Interviewer: What surface does the binder cover on this target, a carrier domain-containing protein from Pseudoalteromonas?

The target sequence is: MATRESLLDYIQQFLEERGVLLASSSLESYNFVTEGALDSFEILTLTMGIEAHFSVEVSPELLLDEKNAIVGNLVSAVLGKA

The starting antibody Fv is: VH: EVQLLESGGGLVQPGGSLRLSCAASGFTLEDYNMAWVRQAPGKGLEWVSLLLGKEGGTYYADSVKGRFTISRDNSKNTLFLQMNRLRVEDTAVYFCVRFLSGGGHRFDLWGRGTLVTVSS VL: DIQMTQSPSTLSASVGDRVTMTCRASQTIYKFLAWYQQKPGKAPKLLIYQASTLQSGIPSRFSGSGSGTEFTLTISSLQPDDVATYYCQQSELLFTFGLGTKVEIK

Predicted complex (target, then binder):
């Protein structure tokens, strides 16, 4: 079941495996697009991984909104108001 | 019907160059991510290069970086692999493949391959 | 680099047998795993992606399972048409194929 904590843990591990080391206090404000740490393939892999691991739909339209490249906003958008 | 057809393989000496072509039919190549995968005779599969559509960039295996270039010509619906400074170990059948991400990463469509032989 | 280890390298079985082969990744690839079938002189054919999703048009006797580092491809009842080499492929960090499991009829 997706929770804010479990999504943040997943994203943090994903970033760490790709060389992005963040203090937990910096994770939610991190922009994985503008910081340039993830390329286009890695962004595809992140969103697909969230879909698969948490059994949620991550709409392509979700990332058209540039604010959703910020980790905290992405997590909020995935959790939704469903 | 959806198809990929490779051409341009052949015999070349070490240090030489070849350009492989892959004609796509039944779909617009520009709308999809495309790749090259090769297989040396009697060996397994090795990914070579990826072109993400819509300005997503190009990616190369370490074994070919700096020597191979993936590209496309949208007006001809054709993918290319320019291979320079060829080595004997580049000898393989080269497959043109389509990469899909939605629902899970996969190479869902494969051409029949074209043989490249690098030999002195 | 993610290494993919397939076992066994060769598997002999009788028509009708349940056949199982494994693929192990050197680090977690979550469910970013696909299986391909290749017959001699032919291009590979996608069977399974995302560890367990059956590709359209593939017979239901093929199934995949696993996550993390260990994955299994199963053929529930081996048919003569299933004589081939089977490759796993990770897509967590670009792409790596295993060396293949060759399936034969004894």
């Amino acid at each position: 079941m997706a929770t804010r904590e479990s999504l943040l843990d997943y994203i943090q591990q994903f970033l760490e495996e790709r060389g992005v080391l963040l203090a937990s206090s910096s994770l939610e404000s991190y922009n994985f697009v503008t910081e340039g740490a993830l390329d286009s393939f890695e962004i595809l892999t992140l969103t697909m991984g969230i879909e698969a691991h948490f059994s949620v739909e991550v709409s392509p339209e979700l990332l058209l909104d540039e604010k959703n490249a910020i980790v905290g906003n992405l997590v909020s958008a995935v959790l939704g108001k469903a | 019907e959806v198809q990929l057809l490779e051409s341009g393989g052949g015999l070349v000496q070490p240090g030489g160059s070849l350009r492989l072509s892959c004609a796509a039919s039944g779909f617009t190549l520009e709308d999809y991510n495309m790749a090259w995968v090769r297989q040396a005779p009697g060996k397994g599969l090795e990914w070579v290069s990826l072109l993400l559509g819509k300005e997503g960039g190009t990616y190369y295996a370490d074994s070919v970086k700096g020597r191979f270039t993936i590209s496309r010509d949208n007006s001809k619906n054709t993918l290319f692999l320019q291979m320079n400074r060829l080595r004997v170990e580049d000898t393989a059948v080269y497959f043109c493949v389509r990469f899909l991400s939605g629902g899970g990463h996969r190479f869902d469509l494969w051409g029949r391959g074209t043989l490249v032989t690098v030999s002195s | 680099d993610i290494q993919m280890t397939q076992s066994p390298s060769t598997l002999s079985a009788s028509v009708g047998d349940r056949v199982t082969m494994t693929c192990r990744a050197s680090q977690t690839i979550y469910k970013f795993l696909a299986w391909y079938q290749q017959k001699p002189g032919k291009a590979p054919k996608l069977l399974i992606y995302q560890a367990s999703t059956l590709q359209s048009g593939i017979p239901s006797r093929f199934s995949g399972s696993g996550s993390g580092t260990e994955f299994t491809l199963t053929i529930s009842s081996l048919q003569p048409d299933d004589v081939a080499t089977y490759y796993c492929q990770q897509s967590e960090l670009l792409f790596t194929f295993g060396l293949g499991t060759k399936v034969e009829i004894k």

Designer: A mostly helical patch, with hydrophobic F41, L44 and M48 and charged E17, R18 and D39. Binder residues are marked heavy or light, target residues go unmarked, and numbering is sequential along each chain. All structures and binding outcomes here are computational estimates, and none has been measured.

Interviewer: Heavy G56S/light F95K: keep or toss, binding-wise?

Designer: Toss; predicted binding worsens greatly. Heavy G56 has no stable contact, while light F95 rests against F41. The mutant has no reliable pose. Putting a charge beside that ring is the likely problem, though the two replacements cannot be separated.

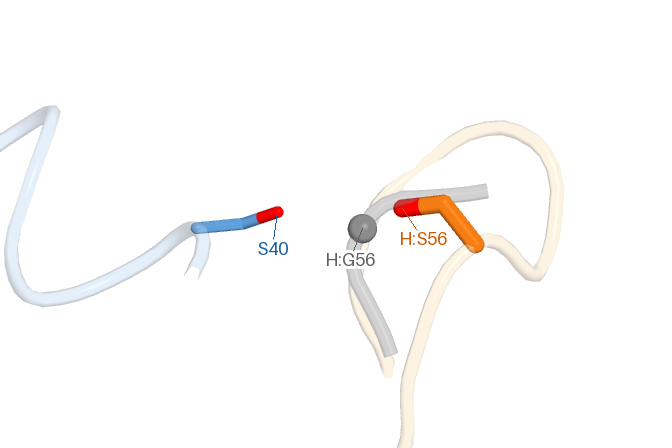
Heavy G56S near S40, overlaid on the earlier pose, with the old residue gray, the new orange and the target blue. Here and below, any dashes link polar atoms that lie close in one sampled model; the text follows the consensus of the predictions, so the two can differ.

Interviewer: Rate light Y30F/light S91N: helps, hurts, or neutral?

Designer: Helps greatly in the prediction, making this the incumbent. Light Y30 touches Y10 and hydrogen-bonds to E17; phenylalanine gives up that bond and nestles against Y10, Q13 and F14. Light 91 goes from grazing F41 and T45 to grazing F41. Better aromatic packing may explain the gain, but the credit belongs to the pair.

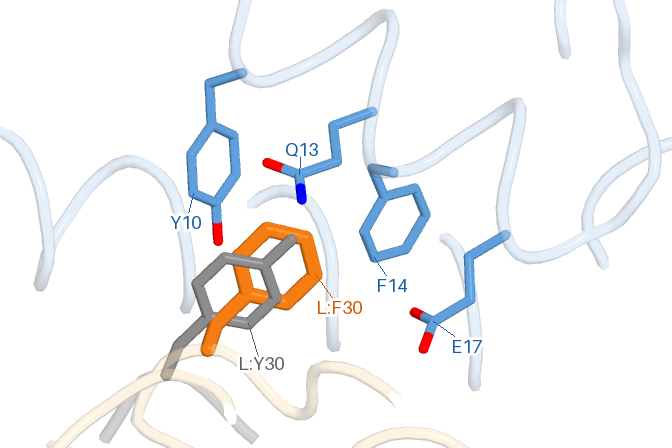
Light Y30F with Y10, Q13, F14 and E17.

Interviewer: Would swapping the incumbent for light F30M/light Q50S improve our hit?

Designer: No, a large predicted setback. Light F30 lies against Y10, Q13 and F14, and light Q50 against A52, but the mutant cannot be placed with confidence. Flexible methionine may fit less well than a flat ring, and serine may fall short of A52.

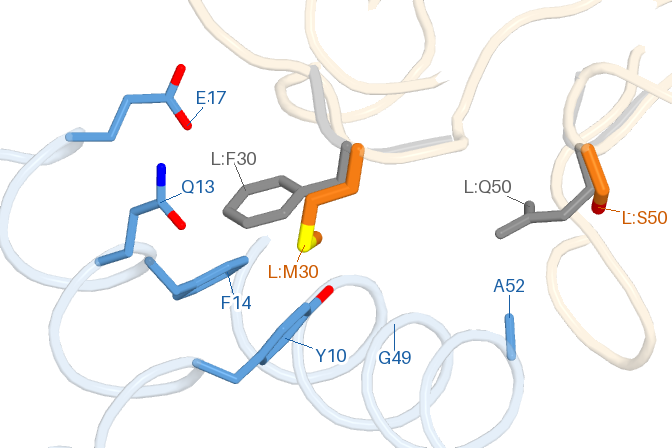
Light F30M/light Q50S on the earlier pose, with Y10, Q13, F14 and A52.

Interviewer: What does heavy F99Y do to affinity?

Designer: Lowers it sharply, as modelled. Heavy F99 is one of several side chains enclosing F41, and with tyrosine no dependable pose emerges. The added hydroxyl probably lacks room or a polar partner in that greasy enclosure.

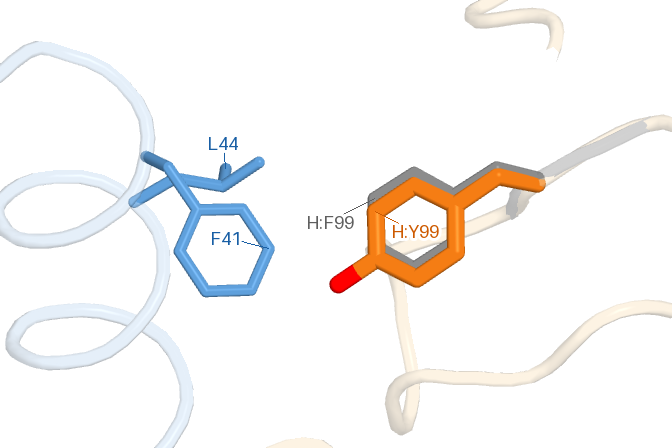
Heavy F99Y on the earlier pose, with F41 and L44.

Interviewer: Describe the binding consequence of heavy Y59K.

Designer: Decline, by prediction. The tyrosine presses against D39 and F41, hydrogen-bonding to D39 and the F41 backbone. Lysine could in principle pair with D39, but the binder adopts a different pose, where it meets M48 instead. A positive charge seems a poor substitute for the ring and hydroxyl.

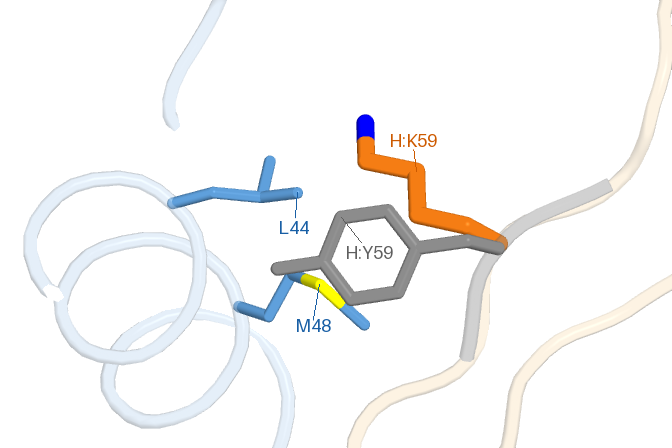
Heavy Y59K with L44 and M48, the old binder overlaid on the new pose.

Interviewer: Keep or toss light E92D?

Designer: Keep; predicted binding improves, and it becomes the incumbent. Both acids form a salt bridge and a backbone hydrogen bond with R18, and both sit near the like-charged E17. What changes is that neighbouring light L93 now touches E17. The shorter side chain may let the loop settle closer.

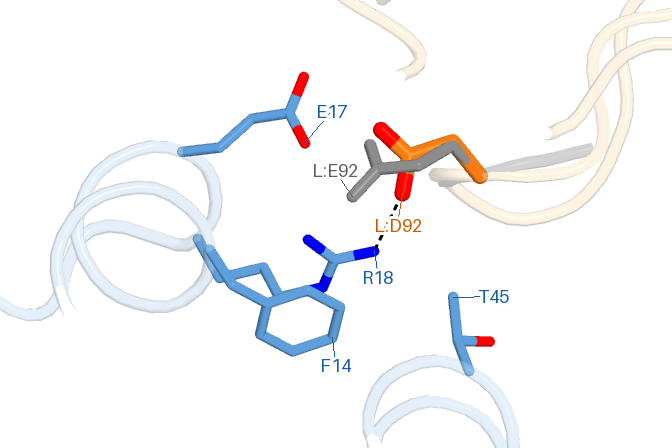
Light E92D with F14, E17, R18 and T45.

Interviewer: Does heavy S101I help, hurt, or leave things neutral?

Designer: It hurts computed binding. Serine only brushes L44 and M48, whereas isoleucine reaches F41. Light F30 gains contact with E17 and light K31 with A52, but heavy L52 leaves S40, and heavy Y59 loses its D39 packing and its bond to the F41 backbone. The extra bulk seems to shift the binder off valuable contacts.

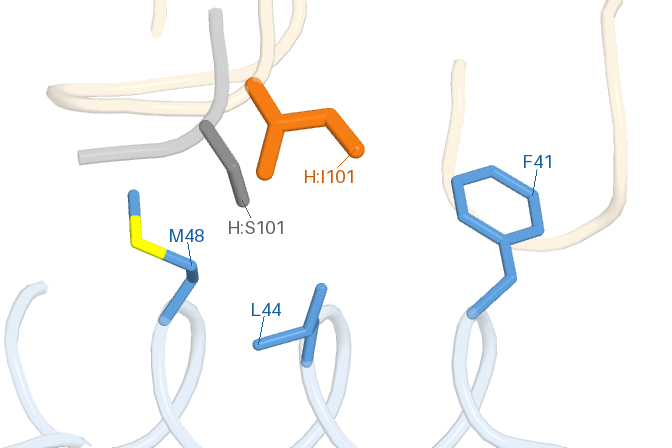
Heavy S101I with F41, L44 and M48.

Interviewer: Would light N91I improve on the incumbent?

Designer: No, a major setback in the model. In the incumbent, asparagine skims F41 and T45; isoleucine skims only T45. Heavy H105 also loses its contact with F41, and light F32 with M48. A branched hydrophobic residue here may displace those neighbours.

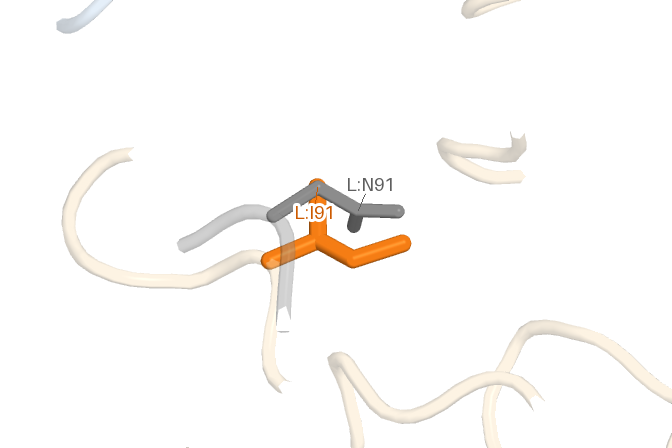
Light N91I, with no target residue close enough to draw.

Interviewer: What happens to affinity with heavy Y59F?

Designer: Predicted affinity falls steeply, and no trustworthy pose remains. Only the hydroxyl is removed, but that group lets tyrosine hydrogen-bond to D39 and the nearby target backbone. Together with the lysine result, this suggests the site needs a precisely held polar group.

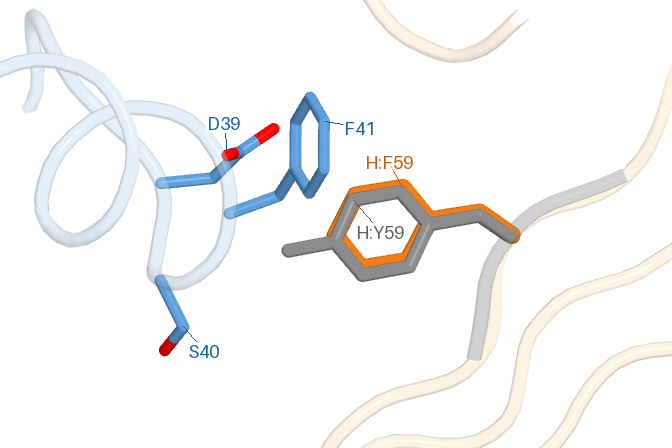
Heavy Y59F on the earlier pose, with D39, S40 and F41.

Interviewer: A verdict on the effect of light F32Y on binding?

Designer: Decline, and a large one as computed. Phenylalanine lies across T45, M48 and G49, while the mutant has no convincing placement. Glycine lets a ring come close to the helix, perhaps leaving no space for a hydroxyl.

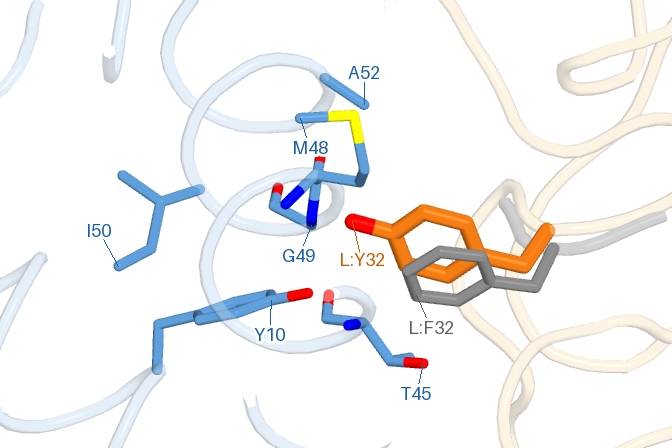
Light F32Y on the earlier pose, with T45, M48, G49 and their neighbours.

Interviewer: Light K31L: keep or toss?

Designer: Keep; modelled binding improves, so this is the new incumbent. Lysine hardly reaches A52, whereas leucine sits against it. Alanine offers only a methyl group, which plausibly suits a nonpolar partner better than a long, charged one.

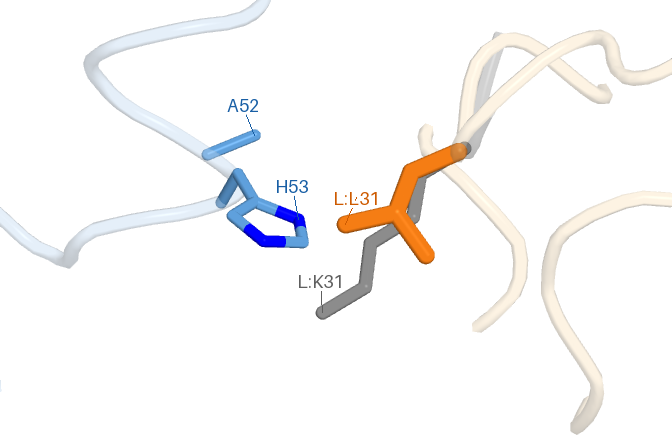
Light K31L with A52 and H53.

Interviewer: How do you rate light F30P/light L31I?

Designer: It hurts predicted binding badly. Isoleucine keeps the A52 contact, but proline holds none of Y10, Q13 and F14. Light Q27 loses its hydrogen bond and packing with E17, and heavy H105 its packing with T45. The missing ring and constrained backbone are suspects, though neither replacement is tried alone.

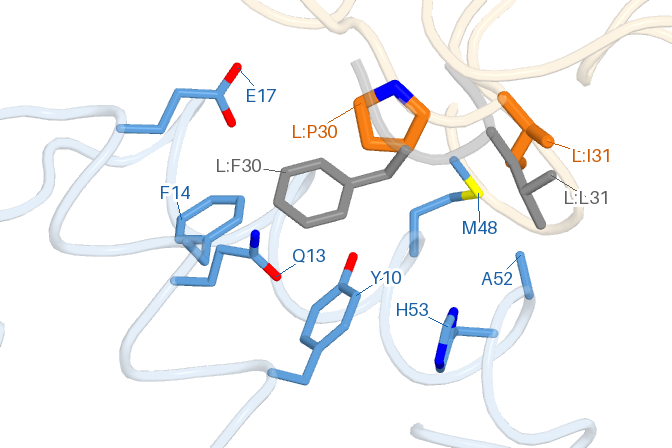
Light F30P/light L31I with Y10, Q13, F14 and A52.

Interviewer: Would trading the incumbent for light I29T improve our hit?

Designer: No, a large setback is predicted. Isoleucine only grazes E17, threonine makes no lasting contact, and light Q27 stops packing against E17. Those small changes hardly explain the drop; isoleucine may support the loop from within.

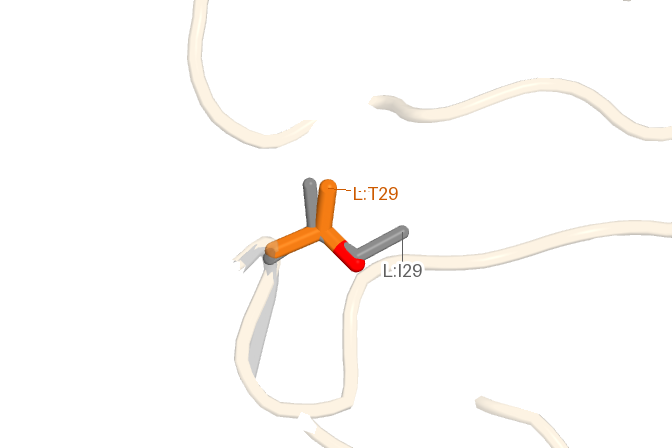
Light I29T, with no target residue near enough to show.

Interviewer: What does light F30N do to affinity?

Designer: Lowers it greatly, by prediction. Asparagine retains none of the ring's contacts with Y10, Q13 and F14. Heavy S101 also loses its packing with L44, heavy H105 its packing with T45, and light Q27 its bond to E17. A small polar group apparently cannot anchor this aromatic patch.

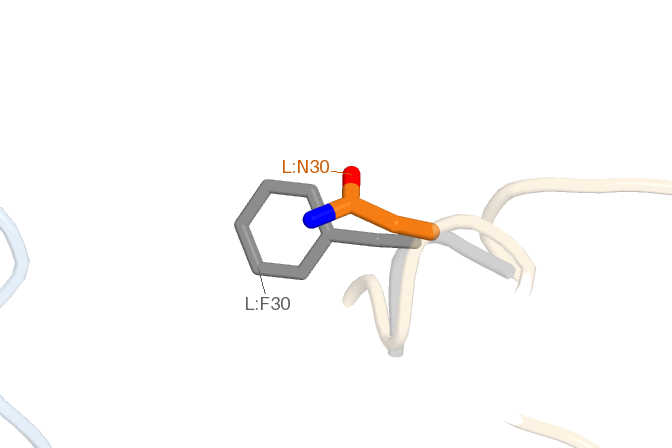
Light F30N, with the old binder overlaid on the new pose.

Interviewer: What follows for binding from heavy S101F/light F30V?

Designer: Decline, predicted to be severe. In the incumbent, heavy S101 touches L44 and light F30 covers Y10, Q13 and F14; the mutant's pose is uncertain. Crowding at the first site, lost reach at the second, or both could be responsible.

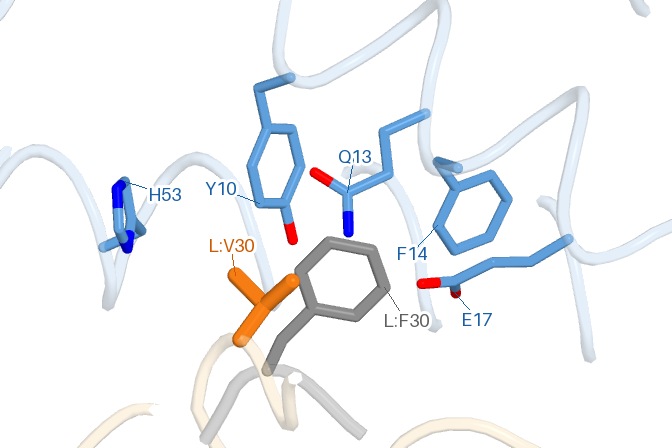
Light F30V with Y10, Q13, F14, E17 and H53.

Interviewer: Light F30Y/light F32Y: keep or toss?

Designer: Toss; computed binding is much worse, with no reliable pose. Both rings gain a hydroxyl, one by Y10, Q13 and F14, the other by T45, M48 and G49. Light F32Y is damaging alone and may suffice, so the share of light F30Y is unclear.

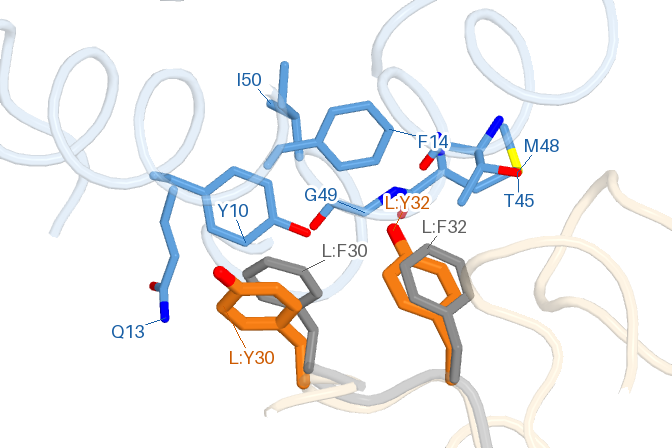
Light F30Y/light F32Y on the earlier pose, with Y10, F14, T45, M48 and G49.

Interviewer: Rate light D92E: helps, hurts, or neutral?

Designer: Hurts greatly, as modelled. Restoring glutamate preserves the salt bridge and backbone bond with R18, but light L93 loses its E17 contact. This mirrors the earlier replacement and supports the inference that the acid's length governs how the loop sits.

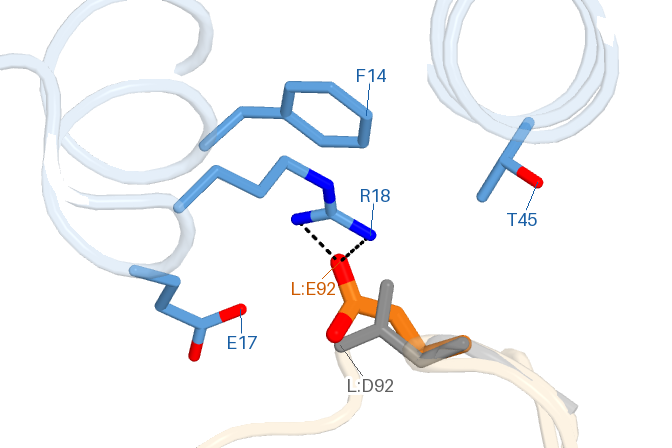
Light D92E with F14, E17, R18 and T45.

Interviewer: Would swapping the incumbent for light F30W be an improvement?

Designer: No, a predicted setback. Tryptophan keeps Y10 and Q13 but exchanges F14 for E17 and H53. Heavy Y59 gains a bond to the S40 backbone, while packing is lost between heavy S101 and L44, heavy H105 and T45, and light Q27 and E17. The larger ring seems to fit at the expense of contacts elsewhere.

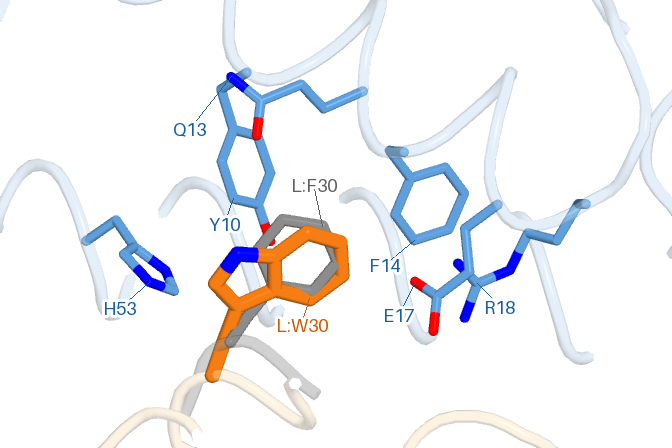
Light F30W with Y10, Q13, F14, E17 and H53.

Interviewer: Which design comes out best overall?

Designer: The one carrying light Y30F/K31L/S91N/E92D. It is predicted to bind far better than the start, with a confidently modelled interface.

Its sequence is: VH: EVQLLESGGGLVQPGGSLRLSCAASGFTLEDYNMAWVRQAPGKGLEWVSLLLGKEGGTYYADSVKGRFTISRDNSKNTLFLQMNRLRVEDTAVYFCVRFLSGGGHRFDLWGRGTLVTVSS VL: DIQMTQSPSTLSASVGDRVTMTCRASQTIFLFLAWYQQKPGKAPKLLIYQASTLQSGIPSRFSGSGSGTEFTLTISSLQPDDVATYYCQQNDLLFTFGLGTKVEIK

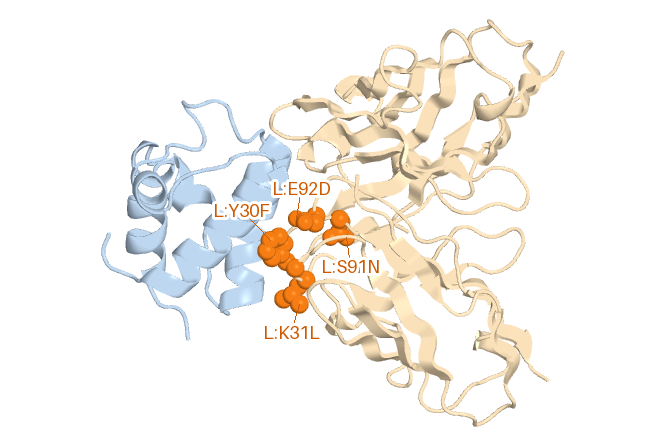
The final complex, target pale blue and binder pale orange, with side chains that differ from the start as orange spheres.

Interviewer: So what does this target want from a binder?

Designer: The predictions favor a largely hydrophobic enclosure for F41, built from heavy L50, L52 and F99 and light L94 and F95. At its edges, heavy Y59 supplies a hydroxyl for D39 and the target backbone, while heavy H105 spans F41, L44 and M48 and hydrogen-bonds to T45.

Along the helices, they favor phenylalanine at light 30 and light 32, and leucine at light 31 against A52. At the charged edge, they prefer a short acid at light 92 for R18, with light Q27 and light L93 meeting E17.

They disfavor hydroxyls on heavy F99 or light F32, removing the one on heavy Y59, and smaller or larger residues at light 30. Positions with little direct contact also need care: the models prefer heavy 101 small, light 91 polar and light 29 left as isoleucine, probably because these help their neighbours stay against the target.